# A helical minibinder on a TfoX N-terminal domain

The binder covered a surface where strands rich in methionine and aromatic residues met several loops, with lysines and arginines around the rim. That surface belonged to a TfoX N-terminal domain-containing protein from unclassified Armatimonadota. Every structure and outcome here was computed, and none was tested experimentally.

Target: MAFDAELAERVRGVLEQFPLEAGESWGEIKMFGGLCFTLNGKMTVGLGKLRLMIRLSDVDSEEAMASDLVEPMDFTGKPLKNFAYVKEEGFASDEQLLEWIRKSATYVRTLPDKPKKPRKK

Starting binder: DDIERRLRALFRTKDKQQFADEFLQIVADNPEAREEADEAIEESGLPETITLYMIAVFYYYIDNQ

Predicted starting complex, target first:
Amino acid sequence: MAFDAELAERVRGVLEQFPLEAGESWGEIKMFGGLCFTLNGKMTVGLGKLRLMIRLSDVDSEEAMASDLVEPMDFTGKPLKNFAYVKEEGFASDEQLLEWIRKSATYVRTLPDKPKKPRKK
Amino acid sequence: DDIERRLRALFRTKDKQQFADEFLQIVADNPEAREEADEAIEESGLPETITLYMIAVFYYYIDNQ
Repeated sequence: MAFDAELAERVRGVLEQFPLEAGESWGEIKMFGGLCFTLNGKMTVGLGKLRLMIRLSDVDSEEAMASDLVEPMDFTGKPLKNFAYVKEEGFASDEQLLEWIRKSATYVRTLPDKPKKPRKK
Repeated sequence: DDIERRLRALFRTKDKQQFADEFLQIVADNPEAREEADEAIEESGLPETITLYMIAVFYYYIDNQ
């Protein structure tokens, strides 16, 4: 399944308005027919054809679930921590989309950079 | 080829936990499998909810401590 090109352009436009900190950059990776936007290599928002998925802190995930604007990623019957599907109505406006991106970026910024790659053995 | 065949067989599995575990194992063991998995997934007609889940699992595993 291919991702929606117009939705991708909307996200790009919103990302251009997001204030980056020193040393930060957005990236894009096509994967499994979707498109991932990364902040310094950390996934934040992903796109399919009609759906958006968002990476959120524990607190923001719980708040989003209570809002009825998202669905859990619970393919196995157990929600995948810190990821949710955003319902179409939850990103109908660019303002909503920017808010999801702000929450996601805020979360991934607080994650420690991996201190080092694993040693060869 | 072998990765694509494993994925296509896996896509027919009804056991969702087995699906998730095996998919992650294939991708984690073979960094290049993403490209082969991408083609198989696009041809499979899987719902986007599943393909987005697969992306999320990949990043959850790669990025988490």

All changes were made in the binder, each mutant building on the best design so far.

## The rim and the Phe32 loop

The first mutant combined L46Y and D63F. The binder's Leu46 had no lasting contact, while Asp63 formed a salt bridge with target Arg55 and a backbone hydrogen bond to Lys114. Relative to the starting design, it probably bound far worse. No reliable pose emerged. Losing a charge pair may have hurt, but L46Y could also have been responsible.

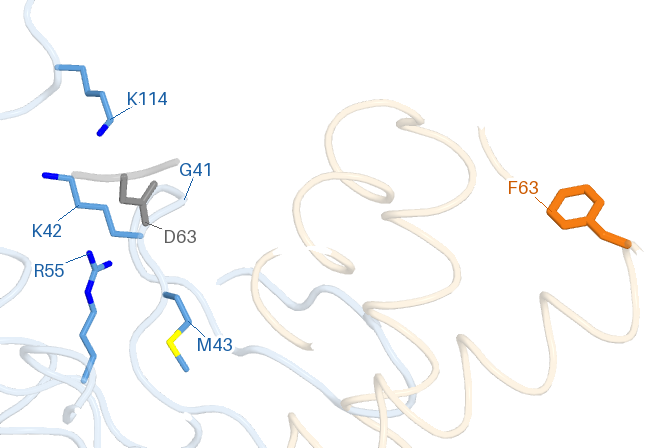
D63F laid onto the earlier pose near target Lys42, Arg55 and Lys114, with the old side chain gray, the new one orange and target residues blue. Only one of the repeated predictions is pictured each time, with dashes for its possible hydrogen bonds; a bond that most other predictions lack is treated as absent in the text.

N30D changed a loop residue with no steady contact, and D38S an aspartate that lay against target Met31 and Phe32, hydrogen-bonding to the latter's backbone. Affinity was estimated to be higher than the starting design's, and both changes were carried forward. Ser38 kept the hydrogen bond, Asp30 made no steady contact, and binder Val27 now reached Phe32. A small, neutral side chain may have suited this greasy loop, though neither change was tested alone.

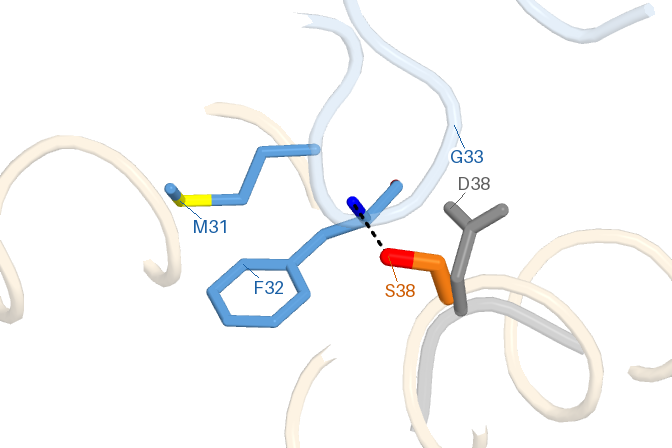
D38S beside target Met31, Phe32 and Gly33.

## Helix 4 across the hydrophobic face

Y53H and M54L came next. Tyr53 had rested on target Met73, Phe75 and Leu80, and Met54 on Phe32. Together they left predicted affinity about unchanged and were not kept. His53 exchanged Met73 for Thr76, while Leu54 stayed on Phe32. Ring for ring and one hydrophobic chain for another, the swaps apparently preserved enough packing.

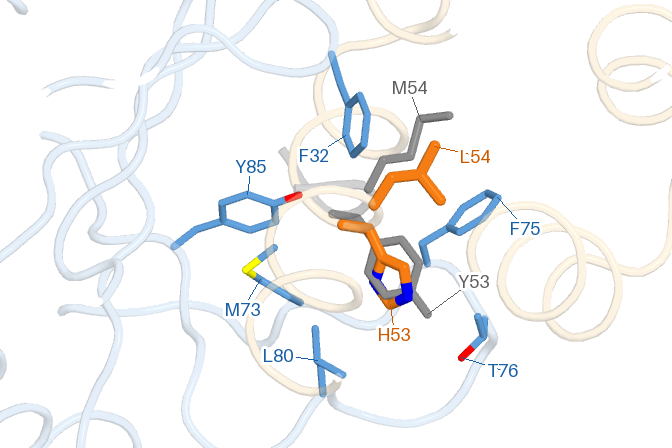
Y53H and M54L with target Phe32, Met73, Phe75, Thr76 and Leu80.

A56K replaced an alanine tucked against target Met73 and Phe83, and D63H removed an aspartate now paired with Lys42 and Arg55. The mutant was predicted to be strongly affinity-lowering, and its placement was uncertain. A long, charged lysine in a tight hydrophobic spot, the lost salt bridges, or both could explain this.

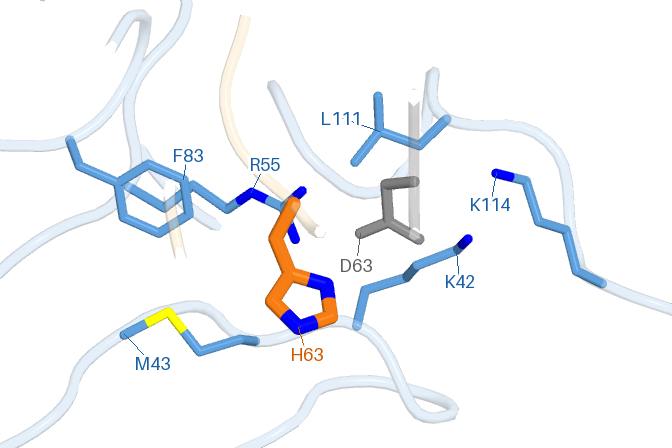
D63H laid onto the earlier pose near target Lys42, Arg55 and Lys114.

K16P, T51S and Y53H were then combined. Lys16 had touched target Phe75, Thr51 had grazed Phe32, and Tyr53 had covered Met73, Phe75 and Leu80. For predicted binding, the set was neutral and was left behind. Pro16 still met Phe75, Ser51 hydrogen-bonded to the Phe32 backbone, and His53 lost Met73. Small gains and losses may have cancelled.

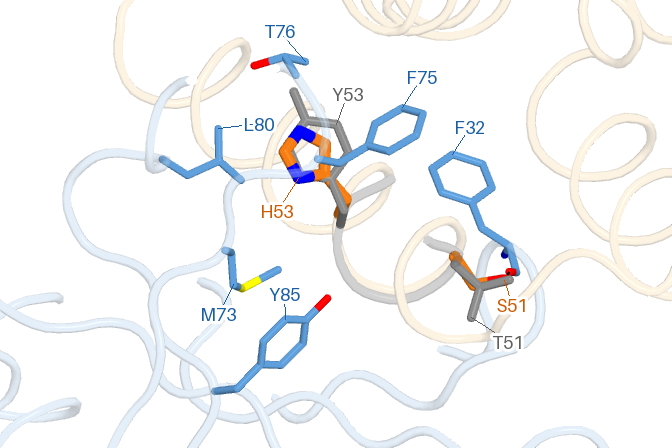
Y53H and T51S near target Phe32, Met73, Phe75 and Leu80.

## Around Phe75 and Thr76

K16P was paired with A20V, changing the lysine on target Phe75 and an alanine that only brushed Thr76. This mutant probably bound about as well as the best design so far, which stayed in place. Pro16 kept its contact and the larger Val20 reached both Phe75 and Thr76, but binder Met54 lost Phe32, perhaps offsetting the added packing.

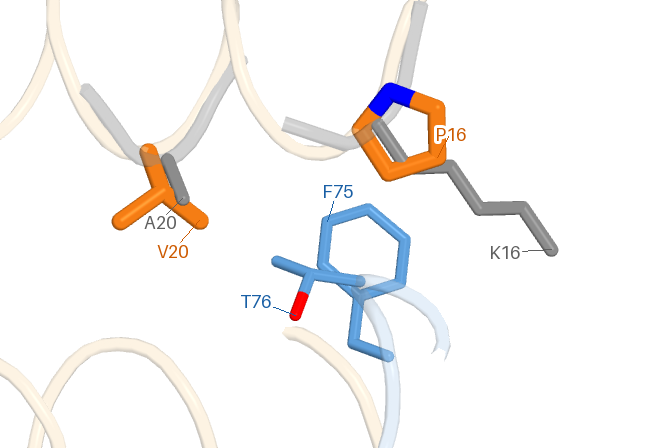
K16P and A20V facing target Phe75 and Thr76.

Another mutant joined Q17R, A20V and M54L. Gln17 had leaned on target Thr76, Ala20 had skimmed it, and Met54 had met Phe32. Its estimated affinity exceeded that of the best design so far, and all three changes were carried forward. Arg17 hardly touched Thr76, Val20 packed against Phe75 and Thr76, Leu54 held Phe32, and binder Glu48 gained a salt bridge to Arg51. Fuller packing at both loops may have helped, but A20V and M54L had each appeared in neutral mutants, so no single change earned the credit.

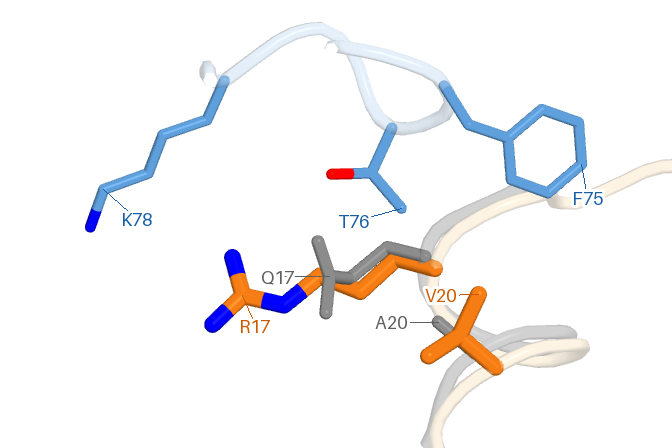
Q17R and A20V near target Phe75, Thr76 and Lys78.

I26M altered a residue with no lasting target contact, and I50V shortened one lying on target Phe75. The pair kept modelled affinity level and was not adopted. Met26 made no steady contact either, and Val50 still reached Phe75, suggesting that a smaller branched side chain sufficed.

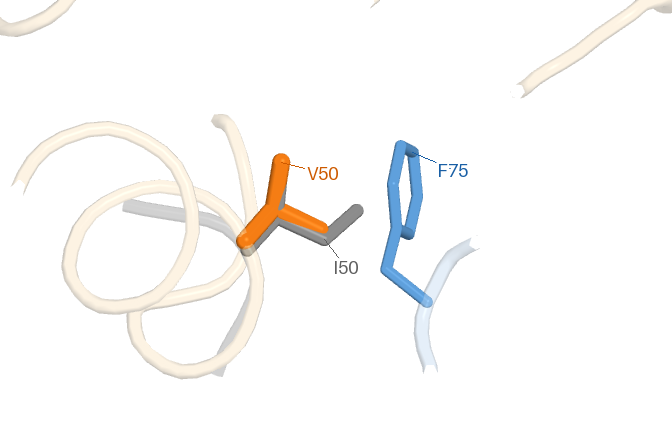
I50V against target Phe75.

## The patch around Leu80 and Phe83

K16P and Y53H returned with Y60H. Lys16 had touched target Phe75, Tyr53 had spanned Met73, Phe75 and Leu80, and Tyr60 had covered Leu80 and Phe83. The combination was predicted to preserve affinity and was set aside. Pro16 and His53 retained those partners, with His53 adding Thr76, while His60 only grazed Arg55 and Phe83. Tyr60's packing therefore seemed dispensable.

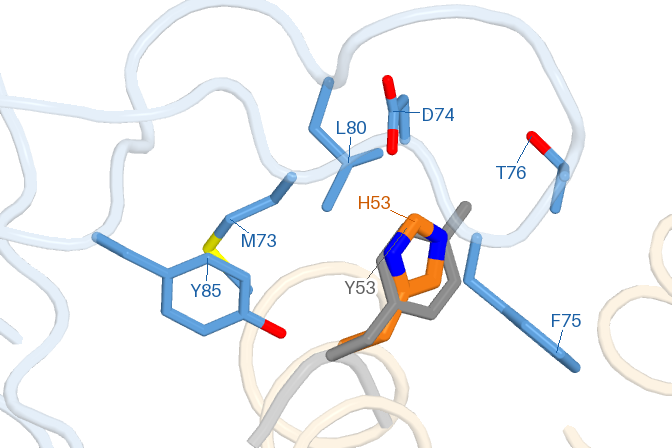
Y53H among target Met73, Phe75, Thr76 and Leu80.

F19L with Y60H replaced aromatic rings resting on target Phe75 and on Leu80 and Phe83, respectively. The computed effect on binding was neutral, so neither was kept. Leu19 still met Phe75, and His60 lay against Leu80 and Lys81. Hydrophobic contact without a ring appeared adequate at position 19.

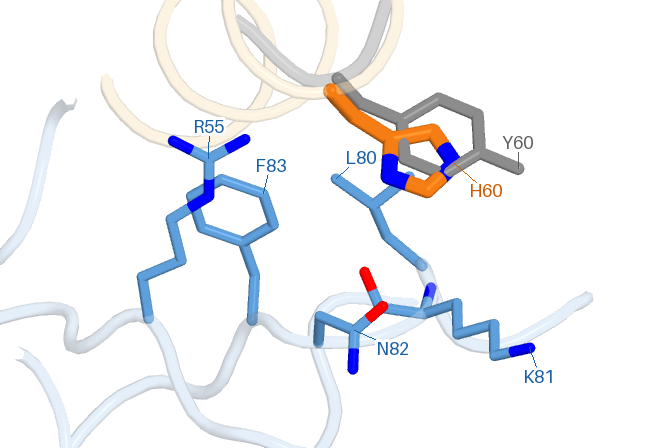
Y60H near target Arg55, Leu80, Lys81 and Phe83.

I50G, A56E and V57A followed. Ile50 had contacted target Phe75, Ala56 had nestled against Met53, Met73 and Phe83, and Val57 had touched Leu80. The mutant probably bound far worse than the best design so far. Gly50 and Ala57 nearly lost their partners. Glu56 hydrogen-bonded to Tyr85 and the Leu80 backbone, but it sat against Met53, Pro79 and Phe83. Those bonds may not have repaid burying a charge, and lost packing or a helix loosened by glycine could have added to the cost.

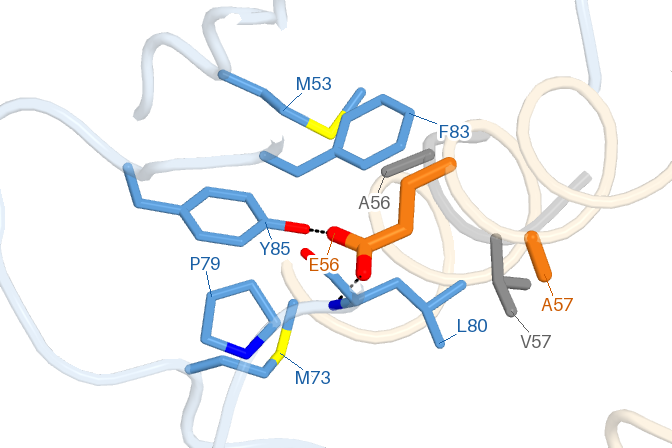
A56E and V57A among target Met53, Met73, Pro79, Leu80, Phe83 and Tyr85.

Y53H and Y60H were also tried as a pair, replacing the tyrosines over target Met73, Phe75, Leu80 and Phe83. Estimated affinity stayed close to that of the best design so far, which was retained. His53 held Phe75 and Leu80, while His60 barely reached Arg55 and Phe83. Neither tyrosine appeared essential.

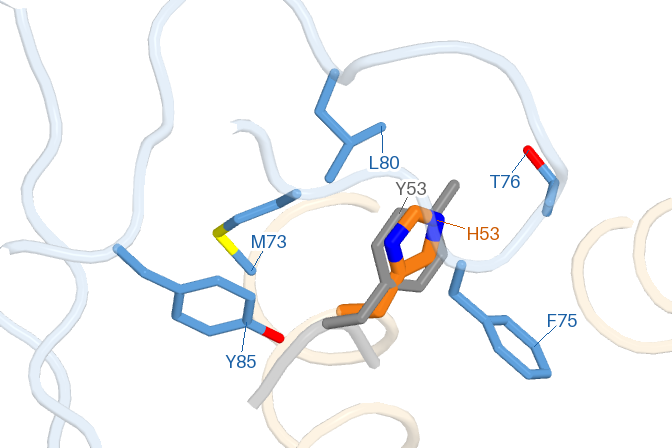
Y53H beside target Met73, Phe75 and Leu80.

The next mutant combined T51S, at the threonine skimming target Phe32, with Y53H and Y60H at those same tyrosines. It left predicted affinity essentially unchanged and was not taken forward. The histidines sat much as before, and Ser51 again hydrogen-bonded to the Phe32 backbone. Since the pair alone had also been neutral, that bond seemed to add little.

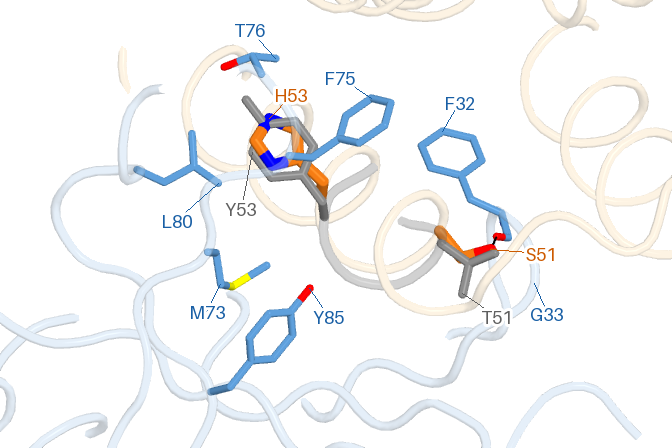
Y53H and T51S with target Phe32, Gly33, Phe75 and Leu80.

## Phe32 and its neighbors

R34Q, A37G and L54N changed three residues that all pressed on target Phe32. The mutant was predicted to be sharply affinity-lowering and gave no trustworthy pose. Polar Asn54 may have broken the hydrophobic enclosure of that ring, and Gly37 may have weakened helix 3, but the effects could not be separated.

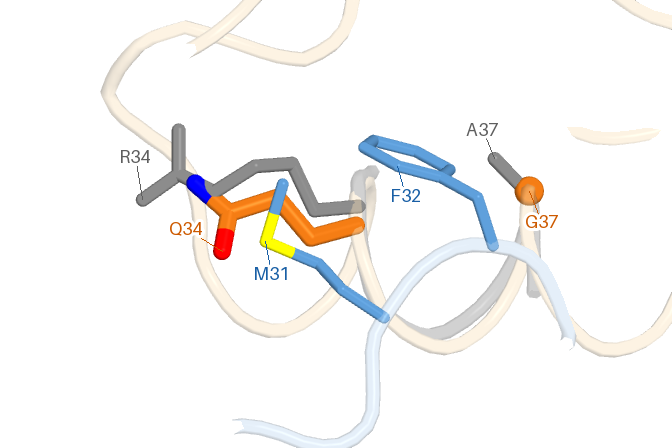
R34Q and A37G near target Met31 and Phe32.

F23Q, E48I and Y53R came together. Phe23 had touched target Phe32, and Tyr53 had covered Met73, Phe75 and Leu80. Glu48 had hydrogen-bonded to the backbone of target Lys49, Leu50 and Arg51 and paired with Arg51's charge. For predicted binding, the set was highly detrimental, leaving no dependable pose. Isoleucine could not make Glu48's side-chain bonds, and the other changes put polar groups against hydrophobic surface, so any of the three might have contributed.

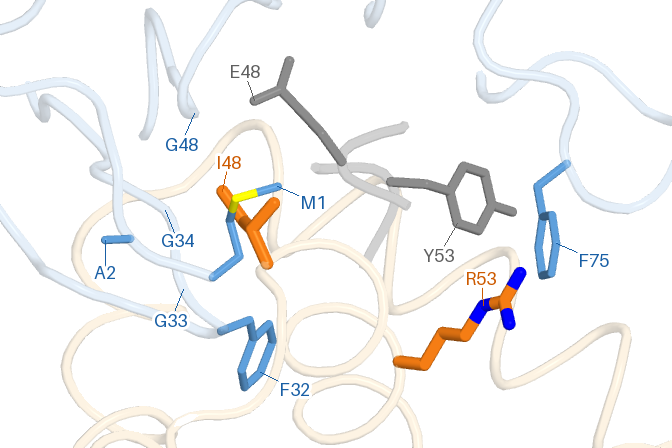
E48I and Y53R laid onto the earlier pose near target Met1, Phe32, Gly48 and Phe75.

V20A and F23I shrank the residues lying on target Phe75 and Thr76 and on Phe32, respectively. This mutant probably bound much more weakly than the best design so far. Ala20 made no steady contact, Ile23 scarcely reached Phe32, and binder Arg34 and Ala37 lost that ring too. Earlier designs had managed with Ala20, which cast suspicion on F23I without isolating it.

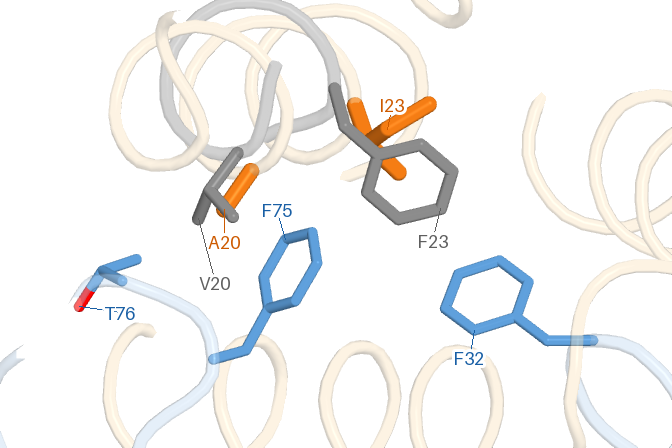
V20A and F23I facing target Phe32, Phe75 and Thr76.

In I55L with F58Y, the old isoleucine had contacted target Met31, Phe32, Gly34 and Met53, and the phenylalanine Met31. Estimated affinity was similar to that of the best design so far, and the pair was not kept. Leu55 traded Gly34 for Cys36, and Tyr58 added Phe32. Similar size and chemistry probably preserved the fit.

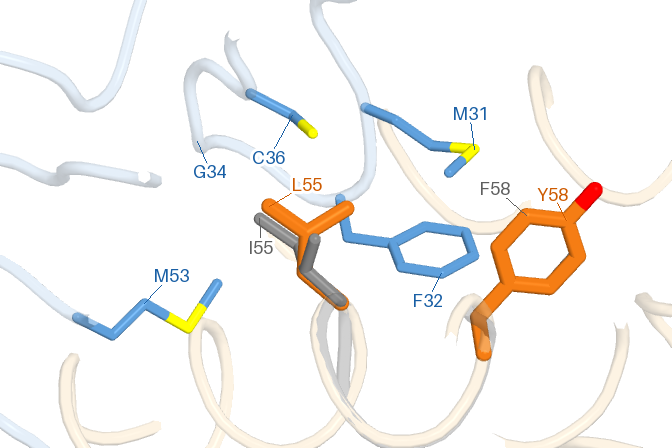
I55L and F58Y among target Met31, Phe32, Gly34, Cys36 and Met53.

## What the target asked of a binder

The best design overall carried Q17R, A20V, N30D, D38S and M54L. It had a confidently modelled interface and was predicted to bind far better than the start.

Final binder: DDIERRLRALFRTKDKRQFVDEFLQIVADDPEAREEASEAIEESGLPETITLYLIAVFYYYIDNQ

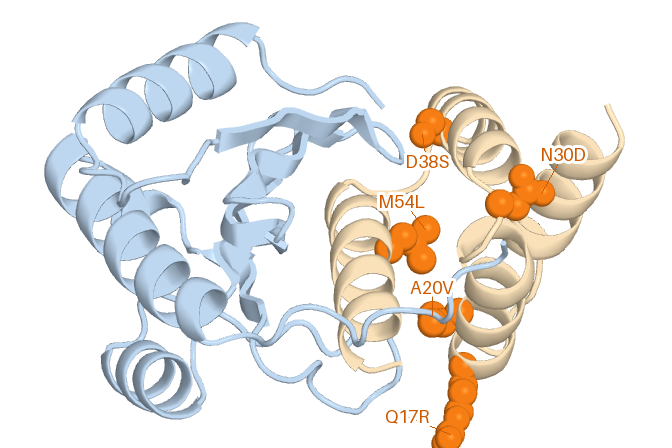
The final complex, with the target pale blue, the binder pale orange and side chains differing from the start as orange spheres.

The predictions favored hydrophobic enclosure of both target loops: binder Phe23, Ala37, Ile41 and Leu54 around Phe32, with Ser38 bonding to its backbone, and Phe19, Val20, Ile50 and a ring at position 53 against Phe75. Over the strands, the favored design placed Leu52, Ile55 and Tyr59 alongside a small Ala56. Acidic Glu48 and Asp63 matched the basic rim.

Conservative swaps at binder positions 19, 50, 51, 55 and 58 were tolerated, as was histidine at 53 and 60. The predictions disfavored mutants that put a charge at 56, removed either rim acid, or made the packing around target Phe32 and Phe75 much smaller or more polar, though each of those lessons came from combined changes.